# Nanobody recognition of a TraR/DksA family regulator

The target was a transcriptional regulator of the TraR/DksA family from Gammaproteobacteria. The site considered here spanned helices and neighbouring loops, with a mixture of charged, polar and hydrophobic side chains.

Target sequence: MVDRLDKLLTLKEELSARIAKINTELHNRRTSGKFSEQVVDRQNDDVLLNLKSEAEQELEQINHALTKIENSVYGICEKCHGKISSERLDAIPFAANCRNCFE

Starting nanobody (VHH) sequence: QVQLVESGGGSVQAGGSLRLSCAASGTTIESYNWGWFRQAPGKEREGVAALPLALLKRYYADSVKGRFTVSLDNAKNTVYLQMNSLKPEDTALYYCAAQPAVRLRVILATDYDYWGQGTQVTVSA

The predicted pose of the binder on its target:
Amino acid sequence: MVDRLDKLLTLKEELSARIAKINTELHNRRTSGKFSEQVVDRQNDDVLLNLKSEAEQELEQINHALTKIENSVYGICEKCHGKISSERLDAIPFAANCRNCFE
Amino acid sequence: QVQLVESGGGSVQAGGSLRLSCAASGTTIESYNWGWFRQAPGKEREGVAALPLALLKRYYADSVKGRFTVSLDNAKNTVYLQMNSLKPEDTALYYCAAQPAVRLRVILATDYDYWGQGTQVTVSA
């Protein structure tokens, strides 16, 4: 439990830093001002926005797992209410469902 | 040290089926997301199917959706790609790949750390 809490907090810090870096890059690109750079910037902005959205979704999974720890339901599958295996939680500390609930 | 070995490639007529296997060693299925990629001559490598274990949802490229199915066998430490209703445009070198299971983005080849050597699939008109 404590080792997985530490993993979750480390992942949270890494994702928060990644989102901050993406936000800085998006801000820097908007100051270009030139038409040909604006066309390239919009294409790159779409990539950065998708990466940001993915990182935010990951962060939501981690915060959800931290809330489960607070509510004493960490490691319980949200679909079948069985235990999530120790091996799965070691690999994916924010896993919300057990392997039996695939799809 | 993760090692991936693909098998099951070959030649088939259009409309046929093949099942690719990816045997993993040096790790367990639980530690990684598994992806299938393909590369046709003169084209860039593209994601075909993925097994992101964090969300327990399968990903498929639009071009193969409904025809291909990715699955796994924990006991054999093997990932499968069932390919049905094959078309000549499916002809390519197919690769199995792995990335850390915590990742939610599974379609970009550059995000994958471990790769097999590939298995050839050829579909005749």
């Amino acid at each position: 439990m404590v080792d997985r809490l530490d993993k979750l907090l480390t992942l949270k810090e890494e994702l928060s830093a990644r989102i901050a870096k993406i936000n800085t890059e998006l801000h820097n690109r908007r100051t270009s001002g030139k038409f040909s750079e604006q066309v390239v910037d919009r294409q790159n902005d779409d990539v950065l926005l998708n990466l940001k959205s993915e990182a935010e979704q990951e962060l939501e999974q981690i915060n959800h797992a931290l809330t489960k720890i607070e509510n004493s339901v960490y490691g319980i599958c949200e679909k079948c209410h069985g235990k999530i295996s120790s091996e799965r939680l070691d690999a994916i500390p924010f896993a919300a469902n057990c392997r039996n609930c695939f799809e | 040290q993760v090692q991936l070995v693909e098998s099951g490639g070959g030649s088939v007529q259009a409309g046929g089926s093949l099942r690719l296997s990816c045997a993993a060693s040096g790790t367990t299925i639980e530690s990684y997301n598994w992806g299938w990629f393909r590369q046709a001559p003169g084209k860039e490598r593209e994601g075909v199917a993925a097994l992101p274990l964090a969300l327990l949802k399968r990903y498929y490229a639009d071009s193969v959706k409904g025809r291909f199915t990715v699955s796994l066998d924990n006991a054999k430490n093997t990932v499968y790609l069932q390919m049905n209703s094959l078309k000549p445009e499916d002809t390519a070198l197919y690769y199995c790949a792995a990335q850390p299971a915590v990742r939610l983005r599974v379609i970009l080849a550059t995000d994958y750390d471990y790769w097999g050597q590939g298995t050839q699939v050829t579909v005749s008109a």

All structures were predicted, and every outcome came from comparing the modelled interfaces, with nothing measured. Residues are numbered sequentially along each chain, not by an antibody scheme.

## CDR1, CDR2 and the base of CDR3

The first step, Leu53 to Gln in the binder's CDR2, ranked about the same as the starting design. Neither could be placed reliably on the target, so there were no contacts to compare, and the start remained the running best.

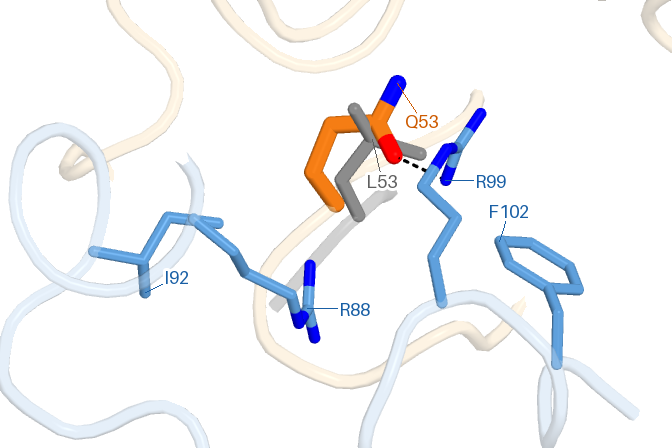
Binder Leu53 to Gln near target Arg88, Ile92, Arg99 and Phe102, with the old side chain gray, the new one orange and target residues blue. These views use one predicted model apiece and draw its polar contacts as dashes; only those that persist from model to model count as bonds in the text.

Changing binder Glu30 to Tyr in CDR1 together with Leu104 to Lys in CDR3 gave a worse rank. The binding mode was still uncertain, so contacts offered no explanation, and both were dropped.

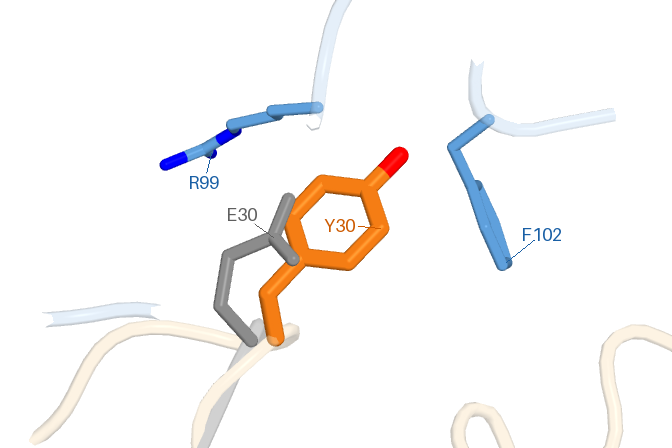
Binder Glu30 to Tyr near target Arg99 and Phe102, with the old binder laid onto the new pose.

Gln99 to Arg, at the base of the binder's CDR3, ranked better and became the running best. The nanobody now took a well-defined position, with the new arginine forming a salt bridge to target Glu54. A long, positive side chain probably supplied an anchor on this acidic helix that neutral glutamine could not.

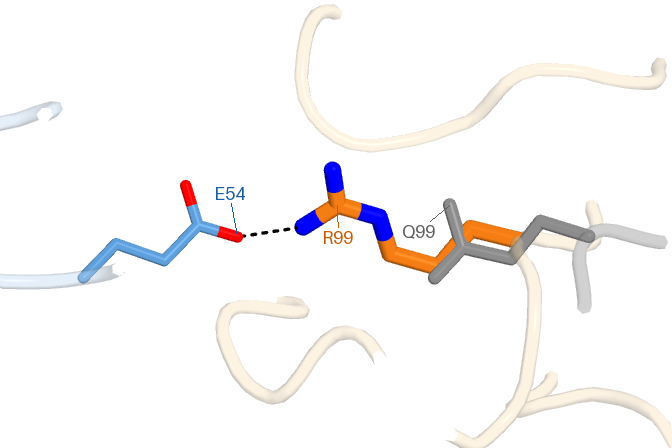
Binder Gln99 to Arg beside target Glu54.

## Around the target's Arg88, Ile92 and Phe102

With Leu51 to Pro in CDR2, the binder ranked far worse. Leucine had rested against target Phe102, whereas the proline variant had no dependable placement. Proline restricts the backbone and lacks an amide hydrogen, so it may have distorted the start of the loop.

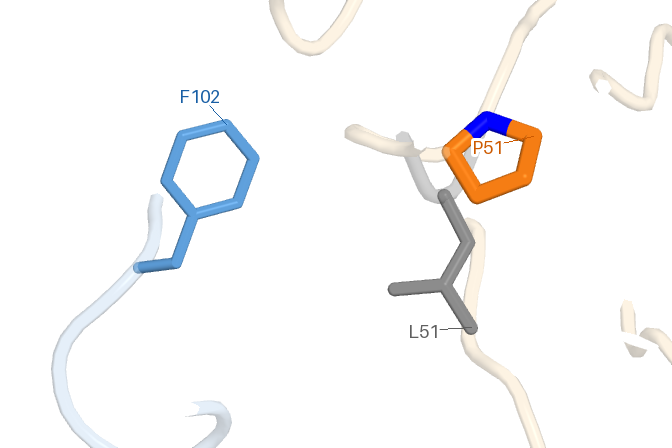
Binder Leu51 to Pro beside target Phe102.

The next step combined binder Glu30 to Tyr with Lys57 to Val and ranked far worse, leaving the docking uncertain. The glutamate had lain against target Glu87 and formed salt bridges with target Arg88 and Arg99; the lysine had only grazed target Phe102 and Glu103. A bulky ring may have fitted poorly, or valine may have disturbed CDR2, but the effects were not separated.

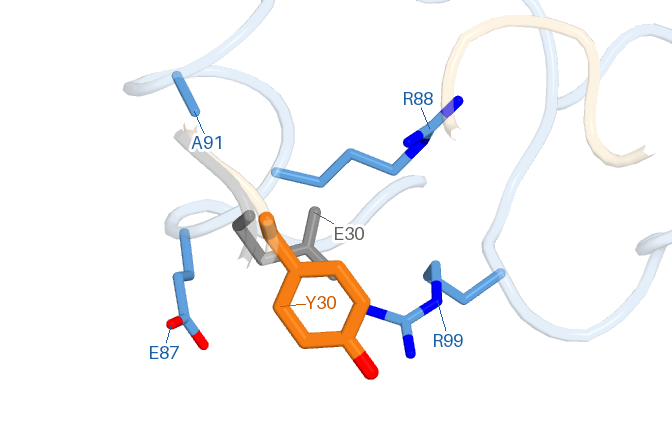
Binder Glu30 to Tyr near target Glu87, Arg88 and Arg99, with the variant laid onto the earlier design's pose.

Val102 to Arg in the binder's CDR3 left the rank essentially unchanged and was not kept. Like valine, arginine packed against target Phe94, and it also reached target Leu11 and paired with target Glu58. Meanwhile binder Glu30 lost its salt bridge to target Arg88, so gains and losses may have cancelled.

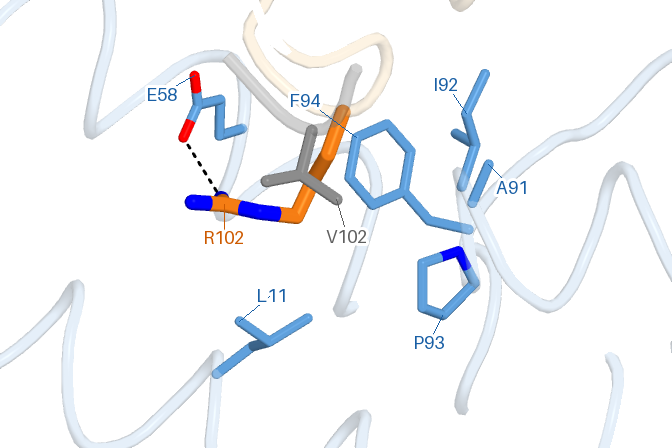
Binder Val102 to Arg among target Leu11, Glu58, Ile92 and Phe94.

Enlarging binder Ala54 to Leu made the design rank worse. The alanine methyl had sat against target Ile92, and with leucine the complex was no longer clearly defined. There was probably too little room for a larger side chain, and alanine stayed.

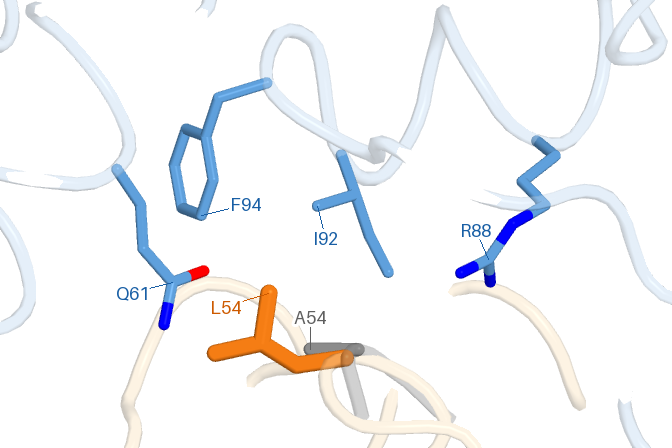
Binder Ala54 to Leu near target Gln61, Arg88, Ile92 and Phe94.

Binder Leu53 to Gln, this time with Ala101 to Ser, ranked better, and both entered the running best. Position 53 kept its backbone hydrogen bond to target Arg88, while glutamine hydrogen-bonded to target Arg99, which leucine had merely leaned on. Serine touched target Ile92 as alanine had. An amide plausibly suited the arginine better than a hydrocarbon did, although neither substitution could take the credit alone.

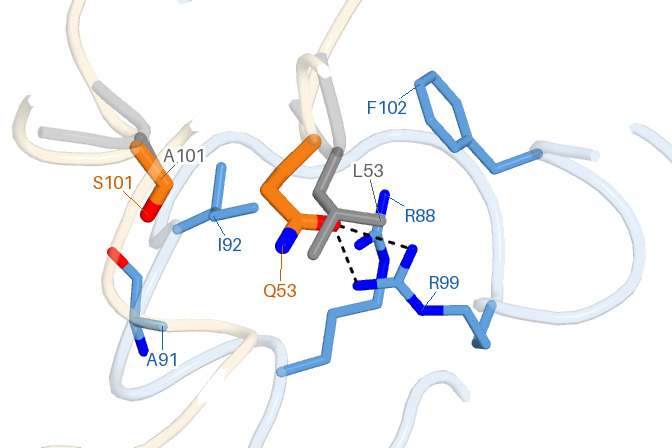
Binder Leu53 to Gln and Ala101 to Ser near target Arg88, Ile92 and Arg99.

## The acidic helix and its neighbours

Reversing a charge in the binder's CDR3, Arg103 to Glu, produced a far worse rank. Arginine had formed a salt bridge with target Glu58, despite lying near the positive target Arg18. The variant found no settled position, probably because a carboxylate was repelled by the helix's glutamates.

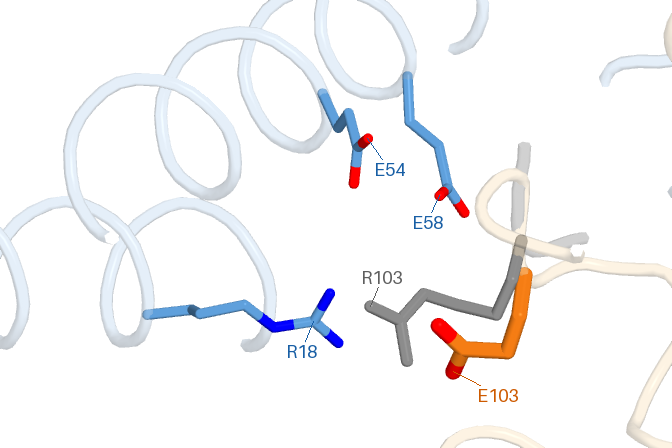
Binder Arg103 to Glu near target Arg18, Glu54 and Glu58.

When binder Ser101 was changed to Gly, the design ranked far worse. Close packing against target Ile92 dwindled to a marginal touch, although binder Gln53 gained contact with that residue. Alanine and serine had both packed there, suggesting that the beta carbon mattered; glycine may also have loosened the loop.

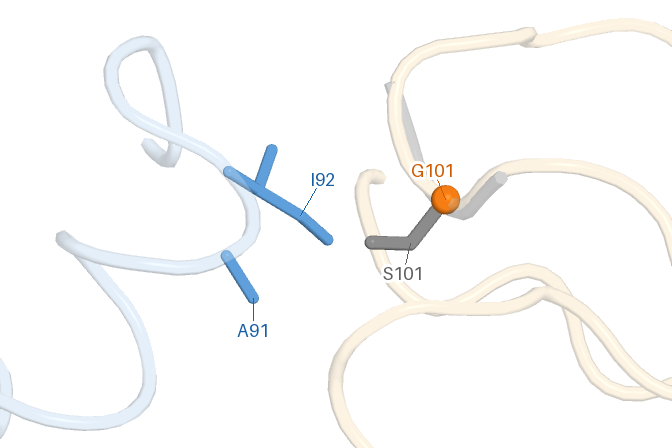
Binder Ser101 to Gly beside target Ala91 and Ile92.

Binder Arg58 to Tyr and Leu104 to Val together ranked worse, and neither was retained. Tyrosine packed against target Phe102, where arginine had only brushed target Glu103. Valine preserved leucine's contacts with target Gln57 and Glu58, including the backbone hydrogen bond, but exchanged target Phe94 for Glu54. The shorter side chain may have sacrificed useful hydrophobic contact, though the tyrosine could also have been responsible.

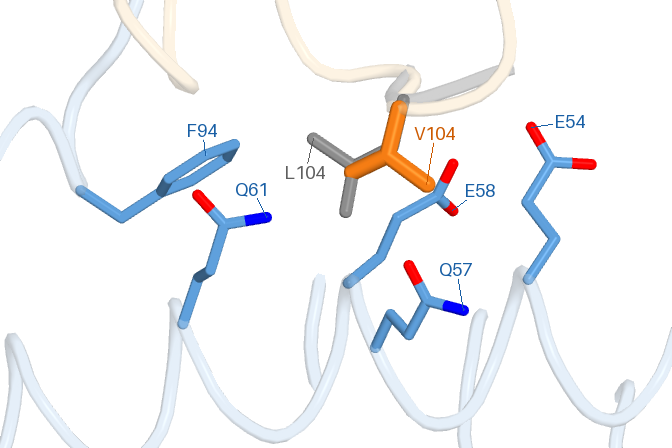
Binder Leu104 to Val near target Glu54, Gln57, Glu58 and Phe94.

Returning binder Gln53 to Leu while changing Leu55 to Asp ranked far worse. Glutamine had hydrogen-bonded to target Arg99, and binder Leu55 had lain against target Gln61; the variant could not be positioned with confidence. Earlier designs had docked with leucine at 53, so partial burial of the aspartate was a plausible, unisolated cause.

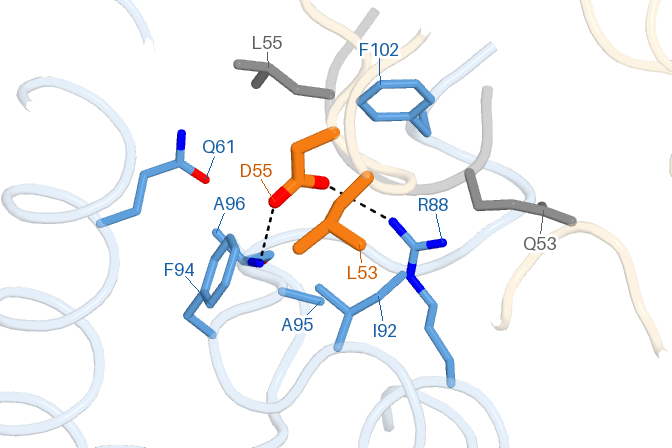
Binder Leu55 to Asp and Gln53 to Leu near target Gln61, Arg88, Ile92 and Phe94.

The single binder substitution Leu104 to Asp also ranked far worse. Leucine had packed against target Gln57, Glu58 and Phe94, with a backbone hydrogen bond to that glutamate, and no reliable arrangement survived its replacement. Aspartate presumably removed hydrophobic surface while bringing negative charge to an acidic patch.

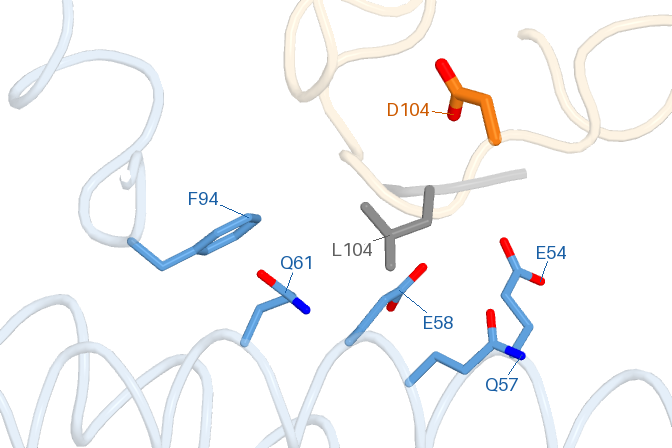
Binder Leu104 to Asp near target Glu54, Gln57, Glu58 and Phe94, with the variant laid onto the earlier design's pose.

Pairing binder Glu30 to Val with Arg103 to Lys led to a far worse rank. The original residues had formed salt bridges with target Arg99 and Glu58, respectively, and the variant's placement was uncertain. Lysine keeps the charge but may have lacked arginine's reach and hydrogen-bonding geometry, or branched valine may have strained CDR1. Both were discarded.

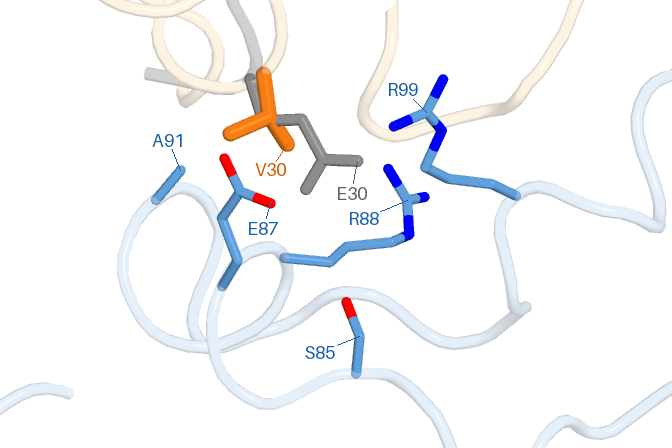
Binder Glu30 to Val near target Glu87, Arg88 and Arg99.

## The rim of the interface

Ile107 to Thr in the binder's CDR3 ranked better and was carried forward. Neither residue made a persistent contact with the target, so the contacts did not explain the gain. An indirect effect on loop shape was possible.

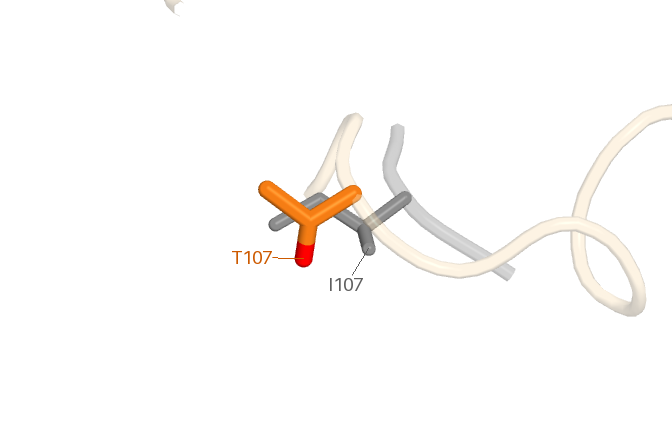
Binder Ile107 to Thr, with no target residue close enough to be drawn.

Binder Leu51 to Gln ranked about level with the running best, which kept its leucine. Glutamine gave up the contact with target Phe102, and binder Leu56 lost its packing against target Asn97 and its main-chain hydrogen bond with target Glu103. This tolerance suggested that proline's earlier penalty had come from the backbone more than from lost packing.

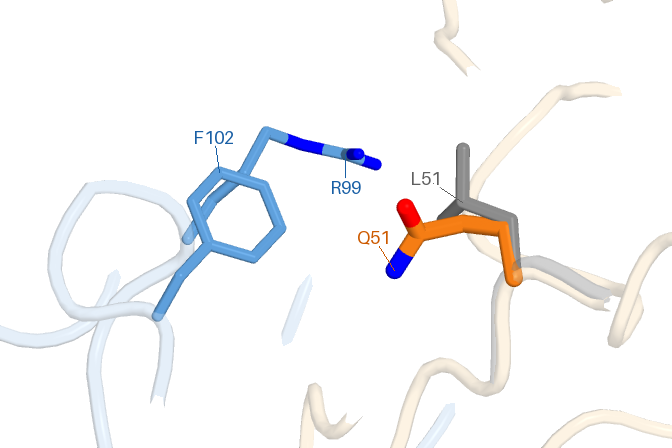
Binder Leu51 to Gln near target Arg99 and Phe102.

Trimming binder Glu30 to Ala made no appreciable difference to the rank and was not adopted. Alanine still touched target Glu87 but lost the salt bridges to target Arg88 and Arg99, while binder Ala54 gained contact with target Ile92. Those ion pairs thus appeared dispensable, and their loss alone was unlikely to explain the earlier results with tyrosine or valine.

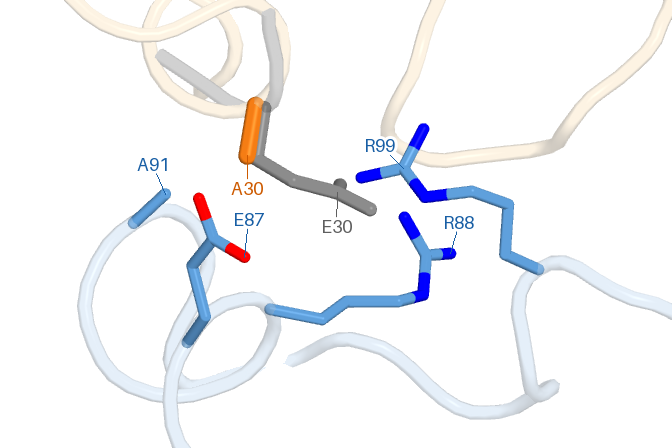
Binder Glu30 to Ala near target Glu87, Arg88 and Arg99.

## The interface as a whole

The best design carried Leu53 to Gln, Gln99 to Arg, Ala101 to Ser and Ile107 to Thr. It ranked far better than the start, and its interface was predicted with confidence.

Final sequence: QVQLVESGGGSVQAGGSLRLSCAASGTTIESYNWGWFRQAPGKEREGVAALPQALLKRYYADSVKGRFTVSLDNAKNTVYLQMNSLKPEDTALYYCAARPSVRLRVTLATDYDYWGQGTQVTVSA

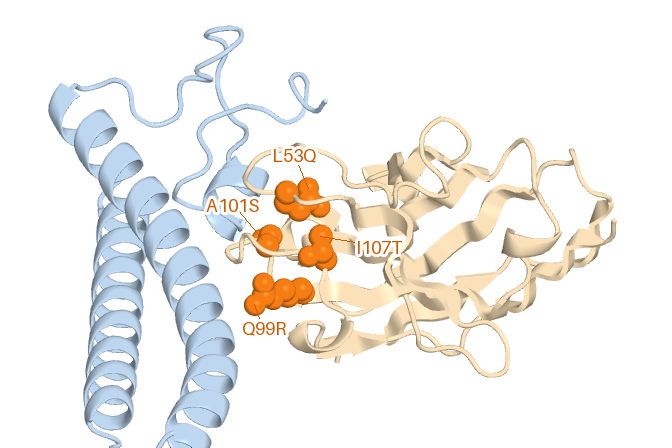
The final complex, with the target pale blue, the binder pale orange and side chains that differ from the start as orange spheres.

The predictions favored a positive CDR3 against the acidic helix, with binder Arg99 pairing with target Glu54, and binder Arg103 with target Glu54 and Glu58. Backbone hydrogen bonds from binder Leu104 and Arg105 reinforced this region, and leucine was the preferred side chain at 104. Next to it, the models favored a small residue other than glycine at binder 101 against target Ile92, and a side chain at binder 102 able to pack against target Phe94. Threonine was preferred to isoleucine at binder 107, away from the target.

In CDR2, the favored arrangement had a polar Gln53 meeting target Arg99, a small Ala54, and leucines at 55 and 56, the latter lying against target Arg88, Asn97 and Phe102. Binder positions 30 and 51 were more forgiving, accepting alanine and glutamine respectively. The predictions argued against acidic residues at binder 103 and 104, and possibly 55, as well as bulk at 54, proline at 51 and glycine at 101.